# A helical minibinder against a sigma-70 factor

The target, an RNA polymerase sigma-70 factor from Chitinophagaceae, or possibly one domain of it: MRNADQLTNEKSKRLKQQKIPEFEKVFHLFNPALCFFARRLVNDGAIAQDIVTDVFVKLWQKQSDFQTVYSVKAFLYISTRNACLNHNQQVQYQARIRENIRQQSSEVETHEMNEAIHAEVLRQVNKIVNDLPEKCKEVMLLSYTKGLDCHEIARKMSLSVHTVRNQKNRGVHLIKNRFHFSEELVPIL

The starting binder, 66 residues long: SDDDDDDSDGSAEARRQRAIRRYIDQAVDGYREYKRLKKAGASQEAIDAAMQKMDAGVDGLLEQLF

Predicted starting complex, target first:
């Protein structure tokens, strides 16, 4: 059982002070979560990808303006949210003209908050996966990102299926022990 | 709901994605309740129940992801 309150507070402070990694690493850290977030807001995977791509172009152009990973994360989520809202307003404006539908802005904001929280939880899991011991990391990434079963992973890594299962079980255990909620998860936007 | 089976577009993946969202919601709700109860000085039994809800959500999430 985790001592979540104290440890979570300390991880939040460390993240806020963390220096910004290279742009390529920032892209890999955030792109899947931002696409998940955008897809839930616009309900279209292709549009979500276009929005997120445009947001990363903006980050690239402004990267000297940011001092910490926390400020980059805020920029990425806020910019993605705003672009998704702009897209949805265009769609809903056309629907309102056709069907005369009332819009509820407060429930839209609550939905966006939940989707950002979901995306950030998944991002933190992925971050922990990328910090795992090398064999464990590779097994977890192949399972998570490519959907390979244990037999396929064993063949690709030249390991026994038993070893792959043990590494997967170890990975889940390590992720659970390292995963901690923080204030950054709850108040993203 | 009882009728979570959506068979139109590979319903197993749709069910998995809904489960992921539910487990994240459960974990977040447990965490928020844990924080509220700790701040209020609630009984250890109440605090432990909130932590169990949080932990069960994380367990379910990881089972769906891997």
């Amino acid at each position: 059982m985790r001592n979540a309150d104290q440890l979570t507070n300390e991880k939040s402070k460390r993240l806020k002070q963390q220096k910004i990694p290279e742009f390529e690493k920032v892209f890999h850290l955030f792109n899947p979560a931002l696409c998940f977030f955008a897809r839930r807001l616009v309900n279209d995977g292709a549009i979500a990808q276009d929005i997120v791509t445009d947001v990363f172009v903006k980050l690239w152009q402004k990267q000297s303006d940011f001092q910490t990973v926390y400020s980059v994360k805020a920029f990425l989520y806020i910019s993605t949210r705003n672009a998704c809202l702009n897209h949805n307003q265009q769609v809903q404006y056309q629907a309102r003209i056709r069907e005369n539908i009332r819009q509820q802005s407060s429930e839209v904001e609550t939905h966006e908050m939940n989707e950002a929280i979901h995306a950030e939880v998944l991002r933190q899991v992925n971050k922990i996966v990328n910090d795992l011991p090398e064999k464990c990391k590779e097994v977890m990434l192949l399972s998570y990102t490519k959907g390979l079963d244990c037999h396929e992973i064993a063949r690709k890594m030249s390991l026994s299926v038993h070893t792959v299962r043990n590494q997967k079980n170890r990975g889940v255990h390590l992720i659970k022990n390292r995963f901690h909620f923080s204030e950054e998860l709850v108040p993203i936007l | 709901s009882d009728d979570d089976d959506d068979d139109s577009d590979g319903s197993a993946e749709a069910r998995r994605q809904r489960a992921i969202r539910r487990y994240i919601d459960q974990a977040v709700d447990g965490y928020r309740e844990y924080k509220r109860l700790k701040k209020a000085g609630a009984s250890q039994e109440a605090i432990d129940a909130a932590m169990q809800k949080m932990d069960a959500g994380v367990d379910g999430l990881l089972e769906q992801l891997f």

The site was a largely hydrophobic helical surface, with an adjoining loop carrying target Phe179 and Phe181. Binder helix 1 ran past target His118, Val121 and Leu122 toward Phe181, while helix 2 lay along Val125, Ile175 and Lys176. The binder's terminal Phe66 sat among Val129, Met140 and Tyr144. All structures and outcomes were computed rather than measured, each effect coming from a comparison of predicted interfaces.

## Helix 2 beside Lys176

The first step paired Asp55Asn with Leu62Met, and the predicted effect was neutral. Binder Asp55 had rested on target Lys176, whereas asparagine made no lasting contact. Met62 kept leucine's hold on Val172, Ile175 and Lys176 but lost Val125. A flexible hydrophobic side chain seemed an adequate substitute, and the starting design remained the current lead.

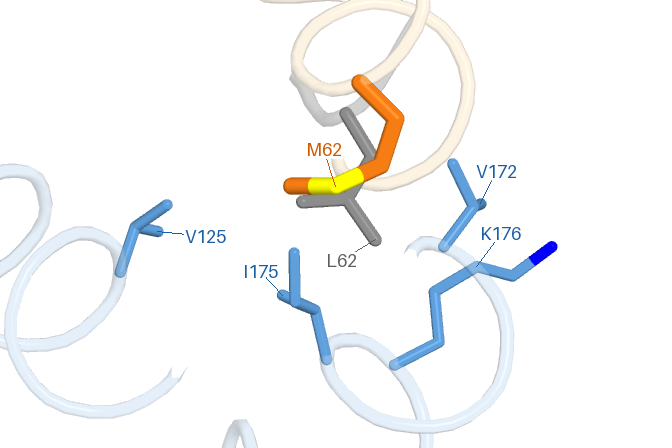
Leu62Met near target Val125, Val172, Ile175 and Lys176, with the old side chain gray, the new one orange and target residues blue. Each close-up shows one of several predicted models, with close polar atoms joined by dashes; the text follows the consensus of the predictions, so the two can differ.

## The face and edges of helix 1

Tyr34Met left the ranking essentially unchanged and was not kept. The tyrosine had only grazed target Ala4 and Asp5, and methionine found no steady partner. Elsewhere, binder Arg21 gained a salt bridge to Glu115 and binder Leu65 reached Val125, with no net benefit.

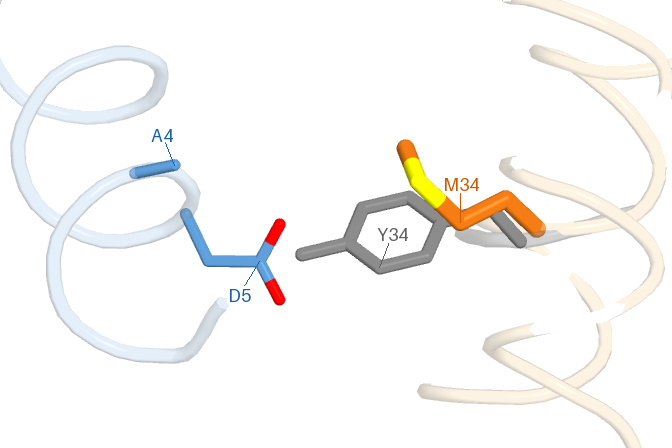
Tyr34Met beside target Ala4 and Asp5.

Arg32Gly brought a predicted loss and was dropped. Arginine had merely brushed target Ile117, glycine engaged nothing, and the same Arg21 and Leu65 contacts appeared again, so the contacts offered little explanation. Glycine's poor helix propensity may have been the cost.

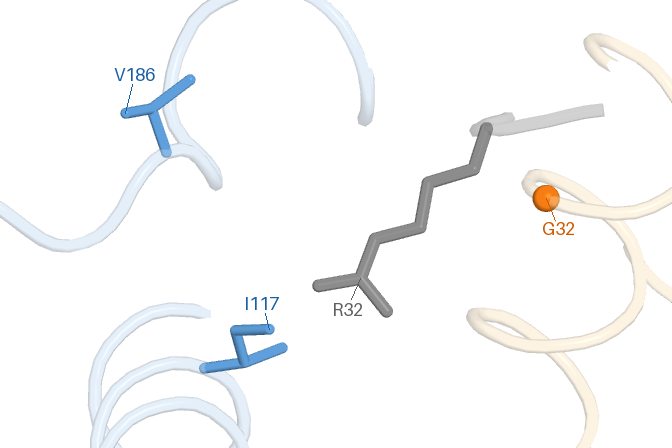
Arg32Gly with target Ile117 and Val186.

With Val28Phe and Tyr31Phe together, the modelled interface improved, and this design became the current lead. Valine had packed against target Phe181, and the larger Phe28 spanned both Phe181 and Ile117. Phe31 retained the tyrosine's contact with Phe181 and added Ser182. Broader nonpolar coverage around the target's ring was a plausible reason, though this step could not separate the swaps.

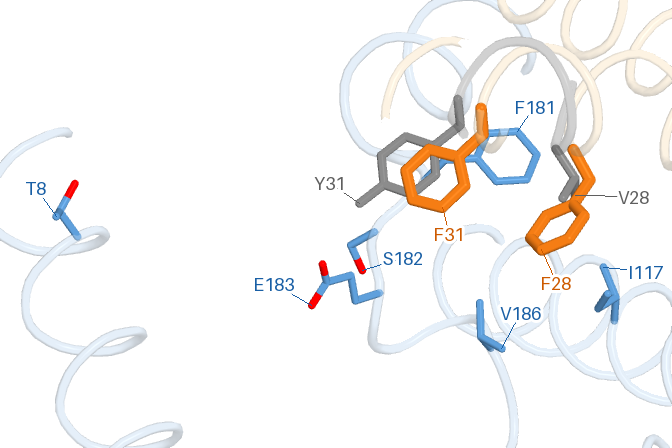
Val28Phe and Tyr31Phe near target Ile117, Phe181, Ser182 and Glu183.

Arg21Leu and Ala56Ser produced a predicted gain, and both were carried forward. Binder Arg21 had lain against target His118, close to the like charge of Arg40. Leucine kept the His118 packing without that charge, which probably relieved a repulsion. Position 56, on helix 2, had no steady target contact as alanine or serine, but its contribution was not isolated. Binder Val58 meanwhile slipped off Phe179.

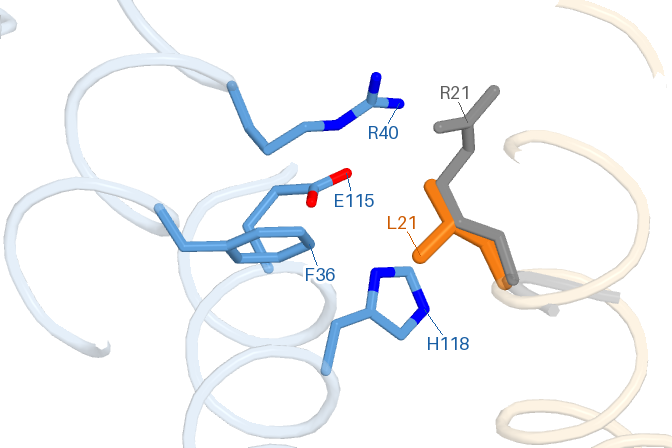
Arg21Leu among target Phe36, Arg40, Glu115 and His118.

## The hydrophobic face of helix 2

Val58Phe was predicted to bind more tightly and became the current lead. Valine had scarcely reached target Lys176 and Phe181, whereas phenylalanine packed against both, along with Val125, Ile175 and Phe179. The ring apparently filled a hollow between the target's helices and loop that valine was too short to occupy. Binder Phe31 also picked up Glu183, while Leu62 let go of Val172.

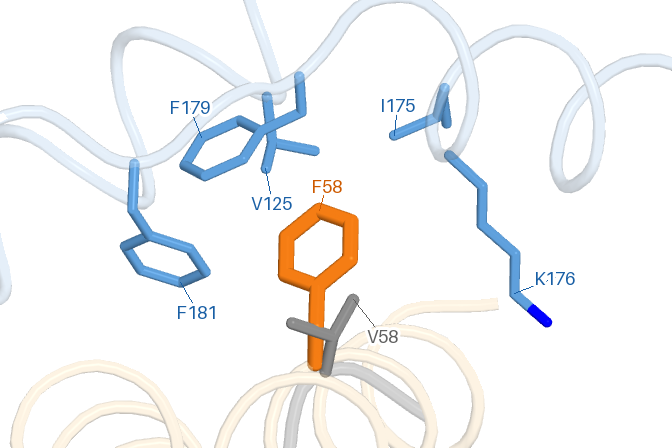
Val58Phe among target Val125, Ile175, Lys176, Phe179 and Phe181.

The next step, Met54Asn with Leu62Phe, ranked lower and was set aside. The shorter, polar Asn54 gave up most of methionine's contact with target Phe181. Phe62 added Val172 to leucine's Ile175 and Lys176, and binder Asp55 formed a salt bridge to Lys176, but Phe58 lost Val125 and Ile175. Rings one helical turn apart may have competed for space, although either swap could have been responsible.

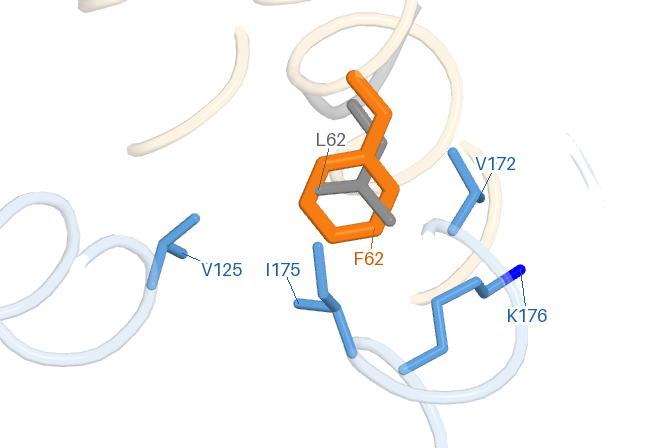
Leu62Phe against target Val125, Val172, Ile175 and Lys176.

Leu61Phe and Phe66Tyr caused a large predicted loss, and neither was kept. Phe61 packed on target Val121, Leu122 and Val125, where leucine had made only glancing contact, but the binder shifted. Phe66 had nestled among Val125, Val129, Met140, Tyr144 and Ile175, with backbone hydrogen bonds to Ser143 and Lys168. Tyr66 retained only Met140 and the Ser143 bond, and touched Val172. On helix 1, Ile24 lost Leu122 and Phe31 lost Glu183. The hydroxyl may have suited that greasy pocket poorly, or the bulk at 61 may have levered the binder aside.

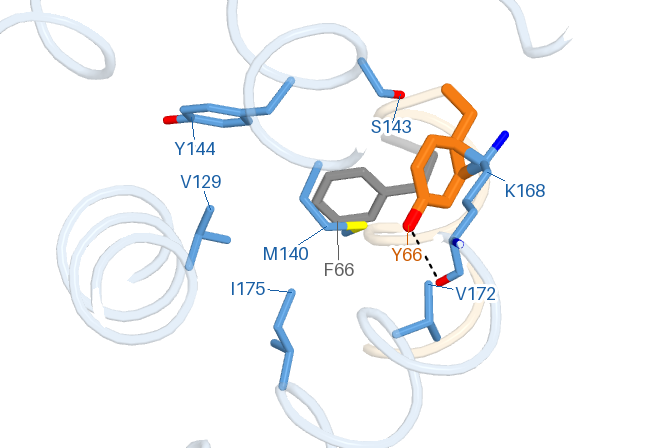
Phe66Tyr with target Val129, Met140, Ser143, Tyr144, Lys168, Val172 and Ile175.

## Around His118, Phe181 and the rim

Combining Asp25Gly with Met54Tyr made the modelled interface deteriorate, so the current lead stood. Binder Asp25 had packed against target His118 and hydrogen-bonded to it, and glycine did neither. Tyr54 still met Phe181, as methionine had, but binder Phe58 lost Val125 and Phe181, and Phe31 lost Glu183. The missing bond, a floppier helix or crowding by tyrosine could each have contributed.

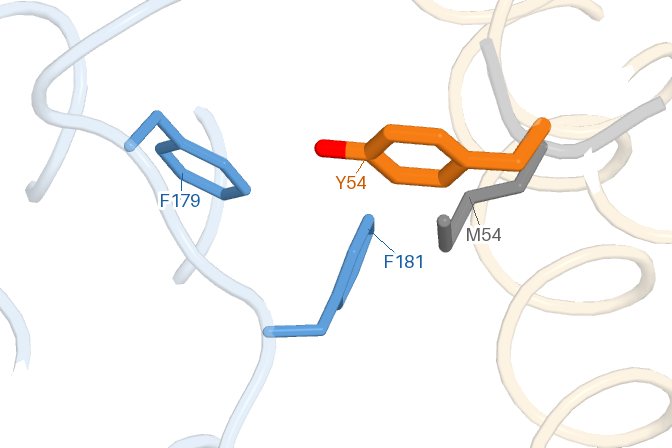
M­et54Tyr beside target Phe179 and Phe181.

Arg16Tyr made no appreciable difference to the prediction and was not adopted. Arginine had just skimmed target Tyr144, and tyrosine made no steady contact, as might be expected at the rim. A new hydrogen bond from binder Gln17 to target Arg40 brought no evident advantage.

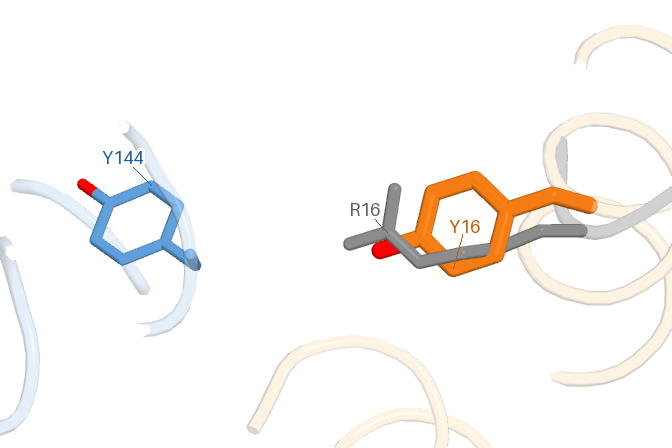
Arg16Tyr near target Tyr144.

For Phe28Lys with Phe31Ser, the predicted effect was negative, and both phenylalanines stayed. Lys28 still lay on target Ile117 but left Phe181, while the small Ser31 kept Phe181 and lost Ser182 and Glu183. Binder Phe58 also came off Phe181. A new hydrogen bond from binder Lys35 to that residue's backbone apparently could not make up for the thinner hydrophobic cover.

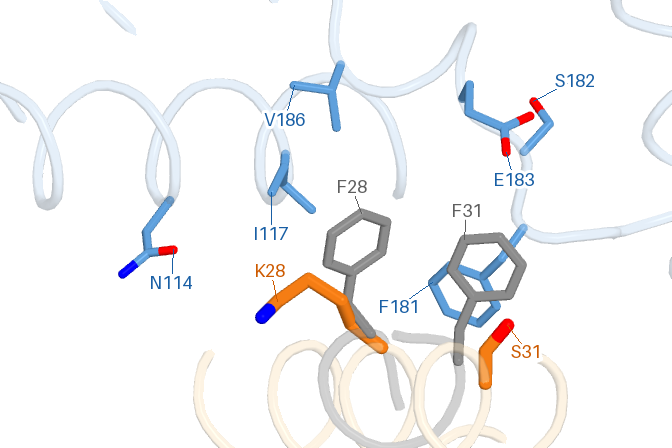
Phe28Lys and Phe31Ser near target Ile117, Phe181, Ser182 and Glu183.

Asp59Ala ranked level with the current lead, which was retained. The swap reduced a salt bridge with target Lys176 to a faint touch. That ion pair seemed to be worth little, as is common where water competes for the charges.

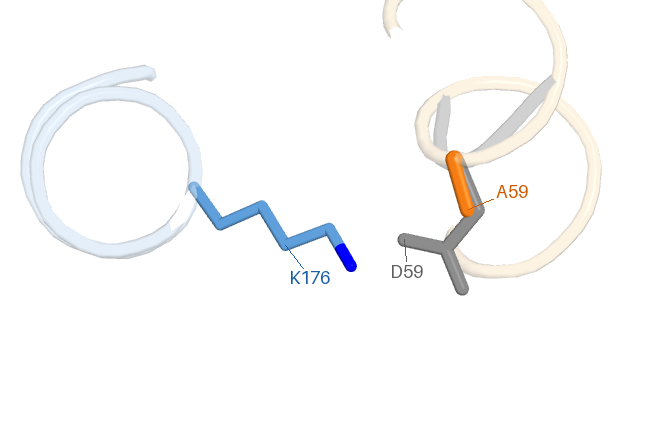
Asp59Ala opposite target Lys176.

## Helix 1 from Leu122 to the target loop

Ile24Asp together with Lys35Ala gave a large predicted loss and was discarded. The binder could no longer be placed reliably, so there were no new contacts to read. Ile24 had packed against target His118, Val121 and Leu122, whereas Lys35 had hardly met Glu183. Forcing a carboxylate onto that nonpolar patch was the likelier cause, though it was not tested alone.

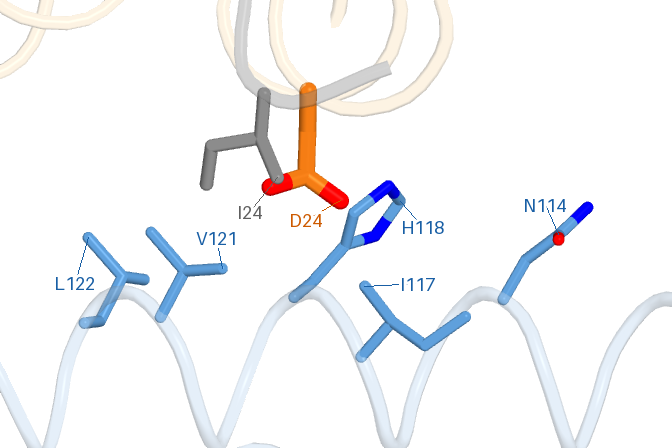
Ile24Asp, with the variant laid onto the earlier design's pose, near target His118, Val121 and Leu122.

Arg16Lys and Ile24Phe ranked far lower and also went no further. Phe24 kept isoleucine's partners and added target Phe37 and Tyr77, but in a shifted pose. Lys16 sat near the like charge of Arg40, rather than skimming Tyr144. Binder Gln17 gained Leu41 and Leu85, and Leu65 gained Phe36. However, Leu21 and Asp25 lost their packing and hydrogen bond to His118, respectively, and Phe28 left Phe181. The ring may have been too large for the original seat, with charge repulsion possibly adding to the cost.

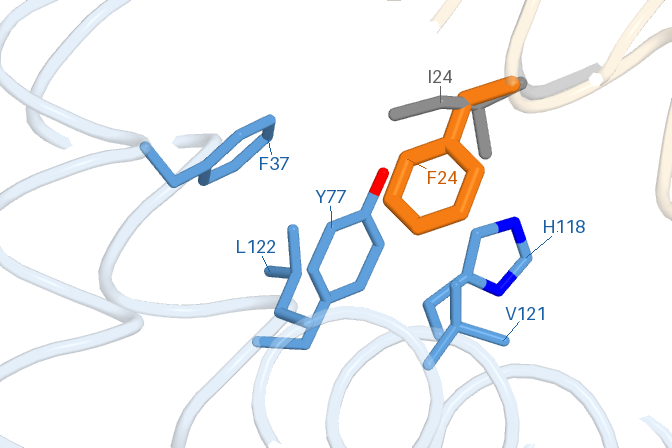
Ile24Phe, with the old binder laid onto the new pose, among target Phe37, Tyr77, His118, Val121 and Leu122.

Phe31Tyr restored the starting residue with neither a predicted gain nor a loss, and Phe31 was kept. Tyrosine packed on target Phe181 and Ser182 as before, and traded packing on Glu183 for a hydrogen bond to its backbone. Either ring therefore seemed to serve, suggesting that Val28Phe had supplied the earlier paired gain.

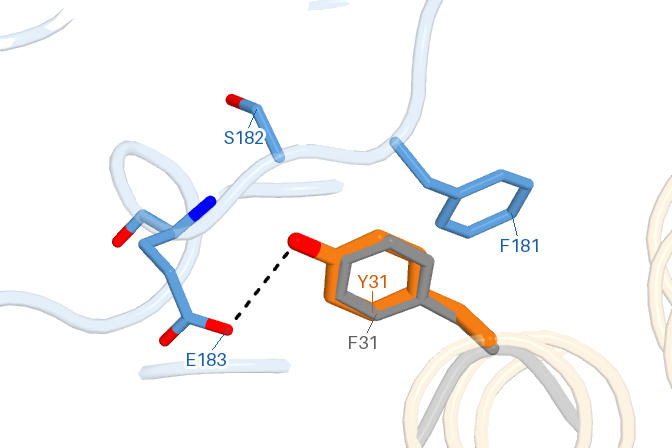
Phe31Tyr beside target Phe181, Ser182 and Glu183.

## The assembled interface

The best design carried Arg21Leu, Val28Phe, Tyr31Phe, Ala56Ser and Val58Phe. It ranked far higher than the start, with a confidently predicted interface.

Its sequence: SDDDDDDSDGSAEARRQRAILRYIDQAFDGFREYKRLKKAGASQEAIDAAMQKMDSGFDGLLEQLF

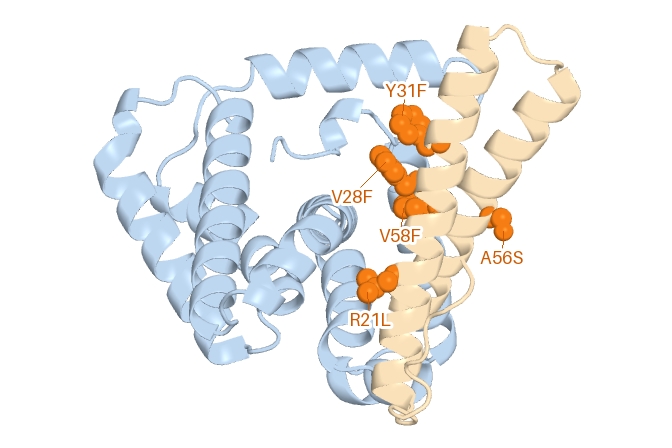
The whole final complex, with the target pale blue, the binder pale orange and side chains that differ from the start as orange spheres.

The predictions favored hydrophobic side chains fitted to the available space. Around target Phe181, that meant phenylalanine at binder positions 28 and 58 and either phenylalanine or tyrosine at 31, supported by Ala27 and Met54. Binder Ile24 suited the Val121 and Leu122 patch, and Phe66 suited the pocket by Met140 and Tyr144, with Leu62 and Leu65 packing nearby. At target His118, the favored arrangement was an uncharged Leu21 and a hydrogen-bonding Asp25. Binder positions 16, 34 and 59 tolerated the swaps tried.

The predictions argued against glycine in helix 1, positive charge near target Arg40, and small polar or charged replacements on the hydrophobic face. Extra bulk at binder positions 24, 54, 61, 62 and 66 also appeared only in lower-ranking designs, though always alongside another swap. A larger side chain seemed most useful where it filled a gap and left the binder's pose intact.